The target was NADH-quinone oxidoreductase subunit C from Eubacteriales.

Target sequence: MRDGIIMEVGAGSLVPEVLMLKHEGYRLVQICATKTEKGYELTYSFGQAYKLVNLRLKLAPGAEVVSISDIYEPAFLYENEIHDLFGIKVRMMALDYEGNLYRIDQKNPFQ

Starting nanobody binder, numbered sequentially along the chain: QVQLVESGGGLVQPGRSLRLSCAASGYDFSLFASAWYRQAPGKQRELVASISDIESTNYADSVKGRFTISRDNGKNTVYLQMNSLKPEDTAVYYCNVFFLDYWGQGTQVTVSS

In silico complex, binder last:
């Protein structure tokens, strides 16, 4: 079993990185939240065969995070639990406003 | 179209340094993690180092303390500073967007006395 890589990402890069993982055939394993002294830490775990990848966000208290349930439907359950336990607000993904983030999804730059 | 062009490889003596560069185009470089991989003859390609959008880094155990990955979003470029090179670092080095299965020609690094 390979050790998982933990990559700390910025909030603005969460959705682009998750879309790339989906495109590359990764499955969502879990989403975990941990209370920290300065807020919260969310870890999104993805697997493909024997590879494990973790994206980590550090959130200040009161910060919102964009939902990934439009990419991985099962994420909704983890996101609801995190909201219920920690009060972290999970915002639905913005539509193709200004065409930045979601143009990557429709015109994957690696296709 | 996505393009990733590696450069900076060469033949060097053990203990010397090289700096690899990877010029990226065709996508929003600043939003994605980047990585360096290497493949020695007869071996599988392995991850050497990665760097995220906020410059969080990871290194293979075999290169920790000797190699440094960095990025310059103004130039759409990822670097690998390789110090204290050893013969076992001999390989073709590839840069990539992390998690993506797309590979260019790479740049050859040869460390021999």
């Amino acid at each position: 079993m390979r050790d998982g890589i933990i990559m700390e990402v910025g909030a603005g890069s969460l959705v682009p990185e998750v879309l790339m993982l989906k495109h590359e055939g990764y499955r969502l394993v879990q989403i975990c939240a941990t209370k920290t002294e300065k807020g919260y830490e969310l870890t999104y775990s993805f697997g493909q065969a024997y590879k494990l990848v973790n994206l980590r966000l550090k959130l200040a208290p009161g910060a919102e995070v964009v939902s990934i349930s439009d990419i991985y439907e099962p994420a909704f359950l983890y996101e609801n639990e995190i909201h219920d336990l920690f009060g972290i607000k999970v915002r639905m993904m913005a539509l193709d406003y200004e065409g930045n983030l979601y143009r990557i999804d429709q015109k994957n730059p690696f296709q | 179209q996505v393009q990733l062009v590696e450069s900076g490889g060469g033949l060097v003596q053990p203990g010397r340094s090289l700096r690899l560069s990877c010029a990226a185009s065709g996508y929003d470089f600043s939003l994605f993690a980047s990585a360096w991989y290497r493949q020695a003859p007869g071996k599988q390609r392995e991850l050497v180092a990665s760097i995220s959008d906020i410059e969080s880094t990871n290194y293979a155990d075999s290169v920790k303390g000797r190699f440094t990955i960095s990025r310059d979003n103004g130039k759409n470029t990822v670097y690998l500073q390789m110090n204290s090179l050893k013969p076992e670092d001999t390989a073709v080095y590839y840069c990539n967007v992390f998690f993506l299965d797309y590979w260019g020609q790479g740049t050859q690094v040869t460390v021999s006395s």

All structures and binding outcomes below were predicted by computer, and none was measured.

## Candidate 1

With p.Phe32Leu/p.Ser56Pro, binding was predicted to be far poorer than for the starting design. In CDR1, Leu32 kept the phenylalanine's contacts with target Pro16 and Met20 and added Glu17, while Pro56 in CDR2 largely withdrew from target Glu8. The binder shifted, gaining contacts through Tyr27 and Phe99, but its Val2 and Tyr27 left target Phe110.

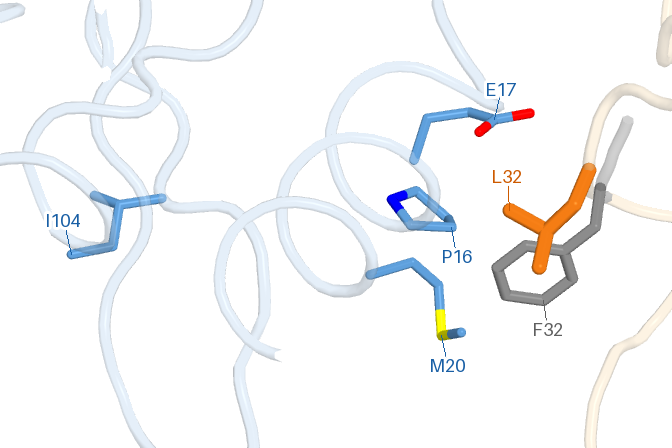
The p.Phe32Leu change near target Pro16, Glu17 and Met20, with the old side chain gray, the new one orange and target residues blue. In every panel, a dashed line is a polar contact in that particular model; the text follows the consensus of the predictions, so the two can differ.

## Candidate 2

Carrying p.Gly26Met/p.Phe32Met/p.Val97Leu, the binder was expected to bind worse than the starting design. In CDR1, Met26 found no lasting partner and Met32 added target Glu17. In CDR3, Val97 had rested against target Met20 and Phe110, whereas Leu97 only grazed Met20. Binder Val2 and Tyr27 also lost Phe110, suggesting a cost to uncovering this aromatic ring.

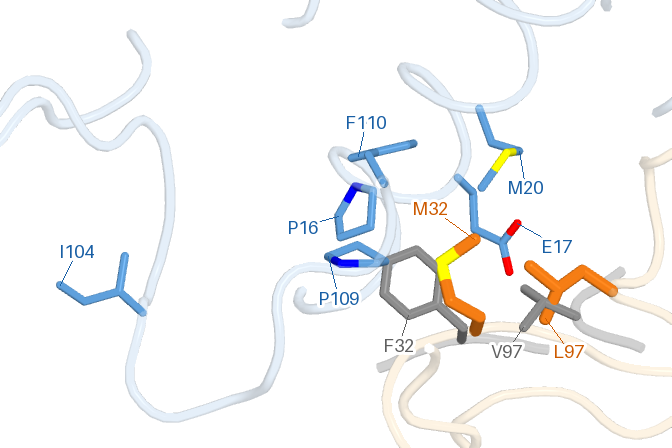
The p.Phe32Met/p.Val97Leu changes near target Pro16, Met20 and Phe110.

## Candidate 3

The CDR2 and CDR3 changes p.Ser56Phe/p.Asp101Phe greatly weakened predicted binding. Phe56 kept target Glu8 and reached Met7, but Phe101 lost the backbone hydrogen bond from position 101 to target Glu24. A bulky nonpolar ring may have been a poor neighbor for that carboxylate.

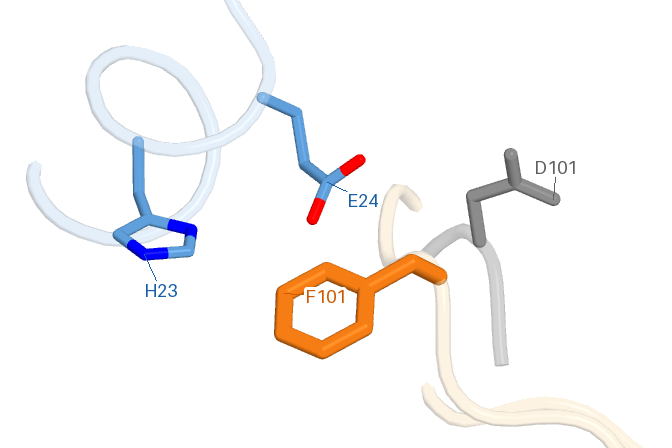
The p.Asp101Phe change near target His23 and Glu24.

## Candidate 4

Modelled binding under p.Phe32Leu/p.Phe98Tyr/p.Leu100Arg was severely impaired. Binder Phe32 had covered target Pro16 and Met20, while in CDR3 Phe98 had met target Ile5 and Met7, and Leu100 had met Phe110. The variant could not be placed reliably, although adding a hydroxyl and a charge at these nonpolar sites plausibly contributed.

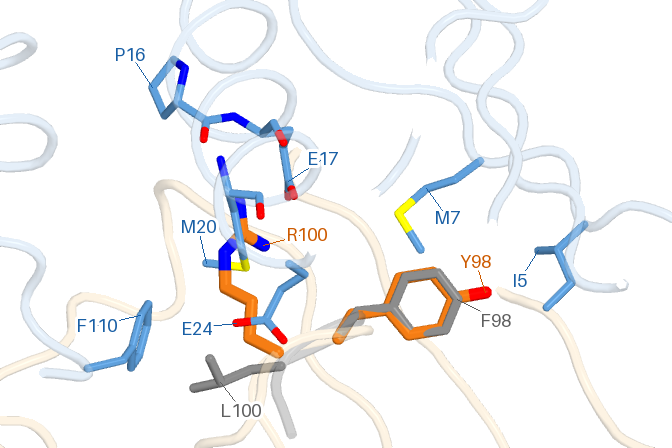
The p.Phe98Tyr/p.Leu100Arg changes, overlaid on the earlier pose, near target Ile5, Met7 and Phe110.

## Candidate 5

Relative to the starting design, p.Gly26Thr/p.Ser52Tyr gave a far poorer predicted binder. Binder Gly26 had only brushed target Pro109, but Ser52 in CDR2 had touched target Met7 and hydrogen-bonded to the Glu8 backbone. No dependable pose emerged, perhaps because tyrosine was too large to sit so near the target's main chain.

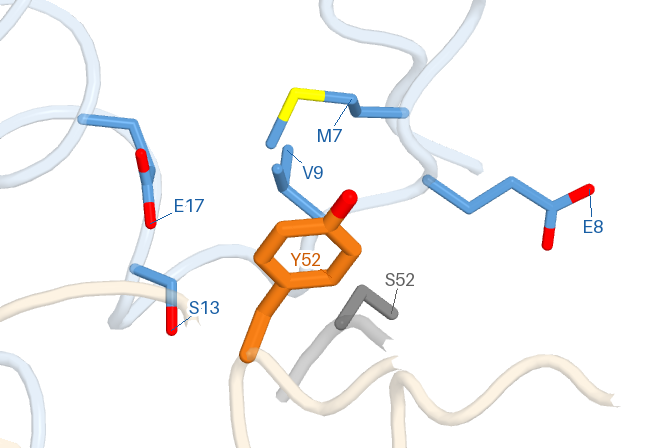
The p.Ser52Tyr change near target Met7, Glu8 and Val9.

## Candidate 6

The binder was changed by p.Leu31Val/p.Ser52Gln, and a large predicted impairment followed. Leu31 in CDR1 had made a backbone hydrogen bond to target Ser13, and the variant's placement was uncertain. Glutamine can form hydrogen bonds but, like tyrosine, may have been too long to replace serine beside target Glu8.

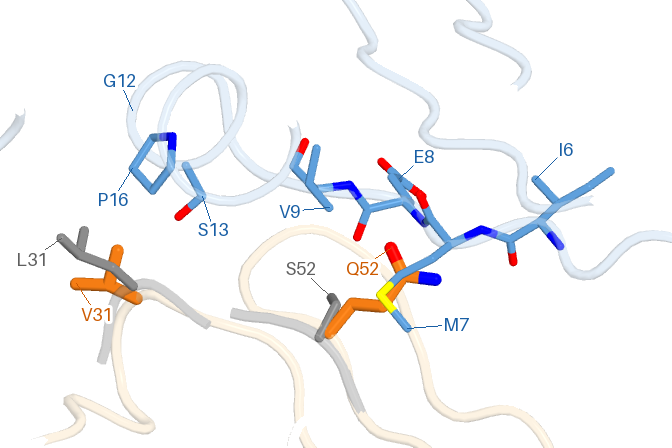
The p.Leu31Val/p.Ser52Gln changes, overlaid on the earlier pose, near target Glu8 and Ser13.

## Candidate 7

With p.Phe32Tyr/p.Ser50Thr, binding was predicted to be better, and this became the best design so far. Tyr32 retained an aromatic ring over target Pro16 and Met20 and also reached Glu17. In CDR2, Thr50 turned a glancing contact with target Met7 into a firmer one, plausibly through its extra methyl group. Neither change was tested alone.

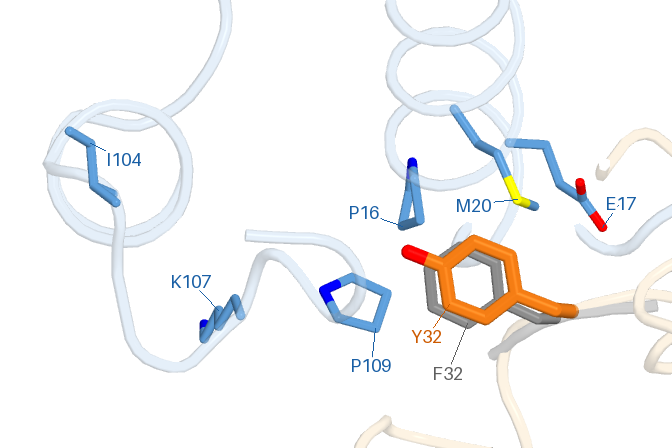
The p.Phe32Tyr change near target Pro16, Glu17 and Met20.

## Candidate 8

Carrying p.Leu31His/p.Ile54His, the binder was expected to bind far worse than the best design so far. Binder Leu31 had contacted target Ser13 and Pro16, and Ile54 in CDR2 had lain against target Glu8 and Val9. The variant had no reliable pose, possibly because polar rings were poor substitutes for these aliphatic side chains.

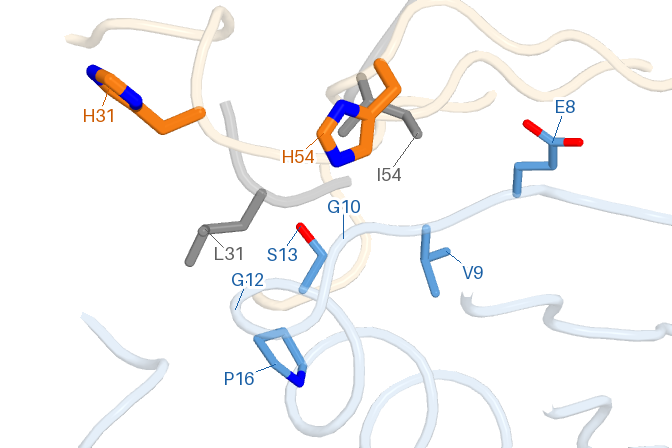
The p.Leu31His/p.Ile54His changes near target Glu8, Val9, Ser13 and Pro16.

## Candidate 9

The single CDR3 change p.Leu100Ser strengthened predicted binding and was carried forward. Leucine had touched target Glu24 and Phe110, whereas serine lay against Met20, and neighboring binder Phe99 gained target Met7. The smaller side chain may have let the loop settle more closely.

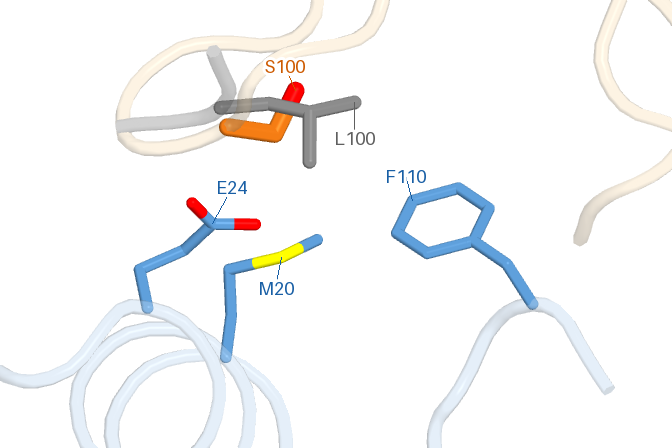
The p.Leu100Ser change near target Met20, Glu24 and Phe110.

## Candidate 10

Modelled binding under p.Ile54Thr/p.Phe99Trp was impaired relative to candidate 9. Binder Thr54 kept target Val9 but lost Glu8. In CDR3, Trp99 stayed among target Met7, Leu21, Val53 and Leu55, exchanging Glu17 for Ile5. Either shortening residue 54 or crowding this hydrophobic patch could have been responsible.

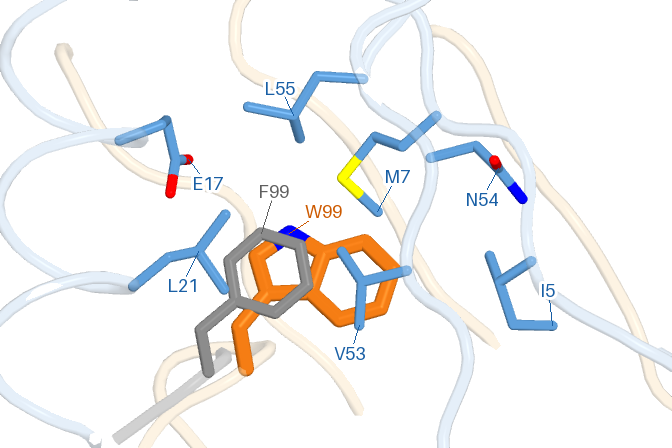
The p.Phe99Trp change near target Ile5, Met7, Leu21, Val53 and Leu55.

## Candidate 11

Relative to the best design so far, p.Tyr27Leu/p.Tyr32Phe/p.Ala33Ser, all in CDR1, gave a far poorer predicted binder. Leu27 lost the tyrosine's aromatic contact with target Phe110, while Phe32 kept target Pro16 and Met20. Ser33 retained alanine's contacts and added a hydrogen bond to target Glu17, which evidently was not enough to compensate.

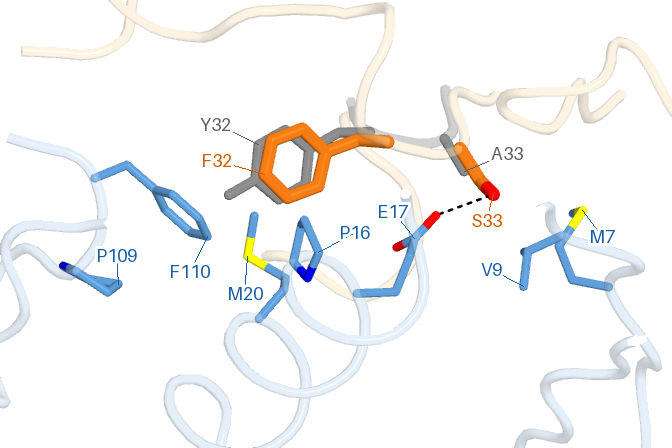
The p.Tyr32Phe/p.Ala33Ser changes near target Met7, Pro16, Glu17 and Met20.

## Candidate 12

The binder was changed by p.Ser34Met/p.Phe99His/p.Asp101Ser, and a predicted enhancement followed, making this the best design so far. Position 34 in CDR1 had no persistent target contact before or after. His99 kept only target Val53 from the phenylalanine's contacts but formed a backbone hydrogen bond to target Tyr26. Asp101 had by now only grazed target Glu24, whereas Ser101 bonded to it through both backbone and side chain. Replacing a like charge with a hydrogen-bond donor probably helped.

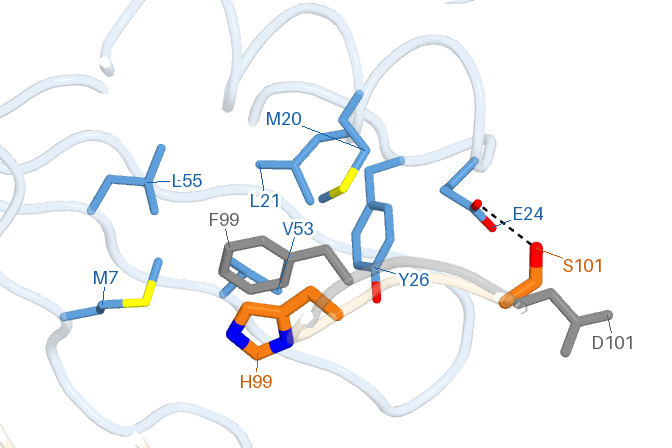
The p.Phe99His/p.Asp101Ser changes near target Glu24, Tyr26 and Val53.

## Candidate 13

With p.Ser101Ala/p.Tyr102Asp in CDR3, binding was predicted to be far poorer than for candidate 12. Ala101, lacking the hydroxyl, lost both hydrogen bonds to target Glu24, and Asp102 gave up the tyrosine's contact with target Phe110. Binder His99 also lost its bond to target Tyr26, and new contacts elsewhere did not make up the difference.

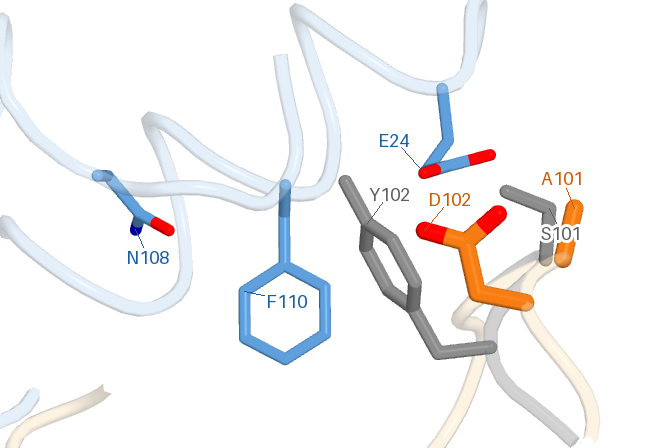
The p.Ser101Ala/p.Tyr102Asp changes near target Glu24 and Phe110.

## Candidate 14

Carrying p.Tyr27Asp/p.Ala33Phe/p.Thr50Phe, the binder was expected to bind far worse than the best design so far. Its position could not be established. Asp27 removed an aromatic partner of target Phe110, and Phe33 put bulk where alanine had fitted against target Met7 with its backbone bonded to Glu17. Binder Thr50 had by then lacked any consistent target contact.

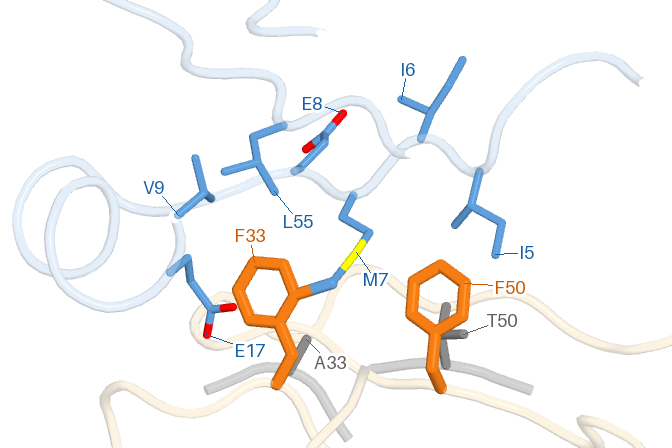
The p.Ala33Phe/p.Thr50Phe changes near target Met7 and Glu17.

## Candidate 15

The CDR1 changes p.Tyr27Met/p.Tyr32Lys/p.Ala33Asn greatly weakened predicted binding. Both binder tyrosines had touched target Phe110, and Tyr32 had also spanned Pro16, Glu17 and Met20. No trustworthy pose was obtained, but losing both rings while enlarging the closely fitted residue 33 was a plausible cause.

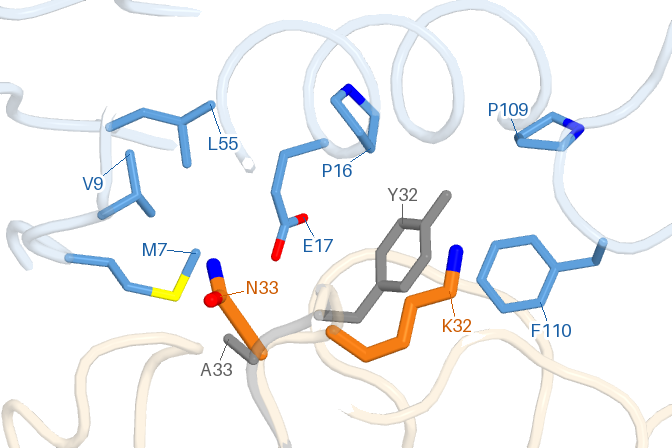
The p.Tyr32Lys/p.Ala33Asn changes, overlaid on the earlier pose, near target Met7, Pro16, Glu17 and Phe110.

## Candidate 16

Modelled binding under p.Tyr32Phe/p.His99Phe, which restored two starting residues, was impaired. Binder Phe32 exchanged target Phe110 for Pro109. Phe99 lost the backbone bond to target Tyr26 while spreading over Met7, Met20, Leu21, Val53 and Leu55, so broader hydrophobic contact did not ensure a better prediction.

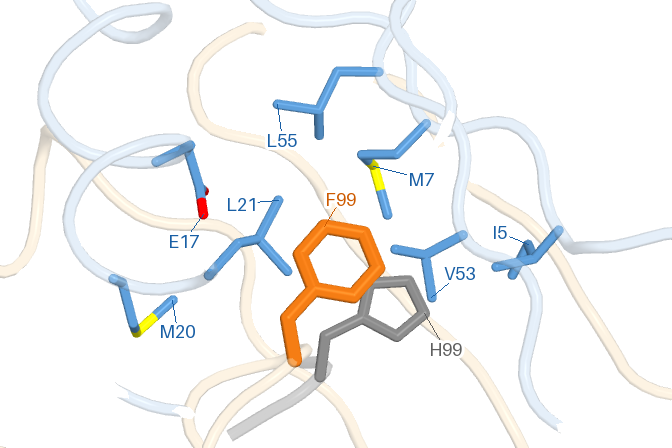
The p.His99Phe change near target Met7, Met20, Leu21, Val53 and Leu55.

## Candidate 17

Relative to the best design so far, p.His99Leu gave a roughly equivalent predicted binder and was not retained. Leu99 kept target Val53 and gained Leu21 but lacked the backbone bond to target Tyr26. That bond therefore appeared dispensable, perhaps offset by the added nonpolar contact.

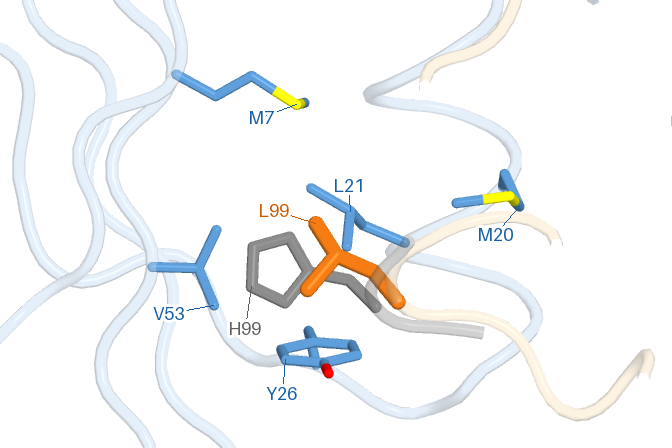
The p.His99Leu change near target Leu21, Tyr26 and Val53.

## Final design and target preferences

Candidate 12 was the best overall, with a confidently modelled interface and far better predicted binding than the start. It carried p.Phe32Tyr/p.Ser34Met/p.Ser50Thr/p.Phe99His/p.Leu100Ser/p.Asp101Ser.

Final sequence: QVQLVESGGGLVQPGRSLRLSCAASGYDFSLYAMAWYRQAPGKQRELVATISDIESTNYADSVKGRFTISRDNGKNTVYLQMNSLKPEDTAVYYCNVFHSSYWGQGTQVTVSS

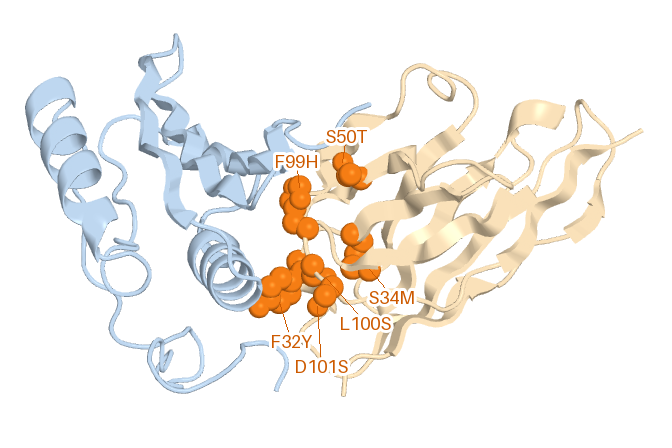
The whole final complex, with the target pale blue, the binder pale orange and side chains differing from the start as orange spheres.

The predictions favored surrounding target Phe110 with binder Val2 and Val97 and tyrosines at 27, 32 and 102, with Tyr32 also covering the helix at target Pro16, Glu17 and Met20. They favored small residues where the binder came close: Ala33 by target Met7 and Glu17, and Ser52 by the Glu8 backbone. Aliphatic Leu31 and Ile54 and aromatic Phe98 were retained, as was binder Asp53, which hydrogen-bonded to target Gly10 and Ser13 and was never varied. In CDR3, they favored a medium-sized histidine or leucine at 99 against target Val53, and serines at 100 and 101, the latter bonding to target Glu24.

The predictions disfavored bulk at binder positions 33 and 52, nonpolar or acidic residues at 101, and removal of the rings around target Phe110. Only p.Leu100Ser and p.His99Leu were tested alone, so the other preferences remained inferences from combined changes.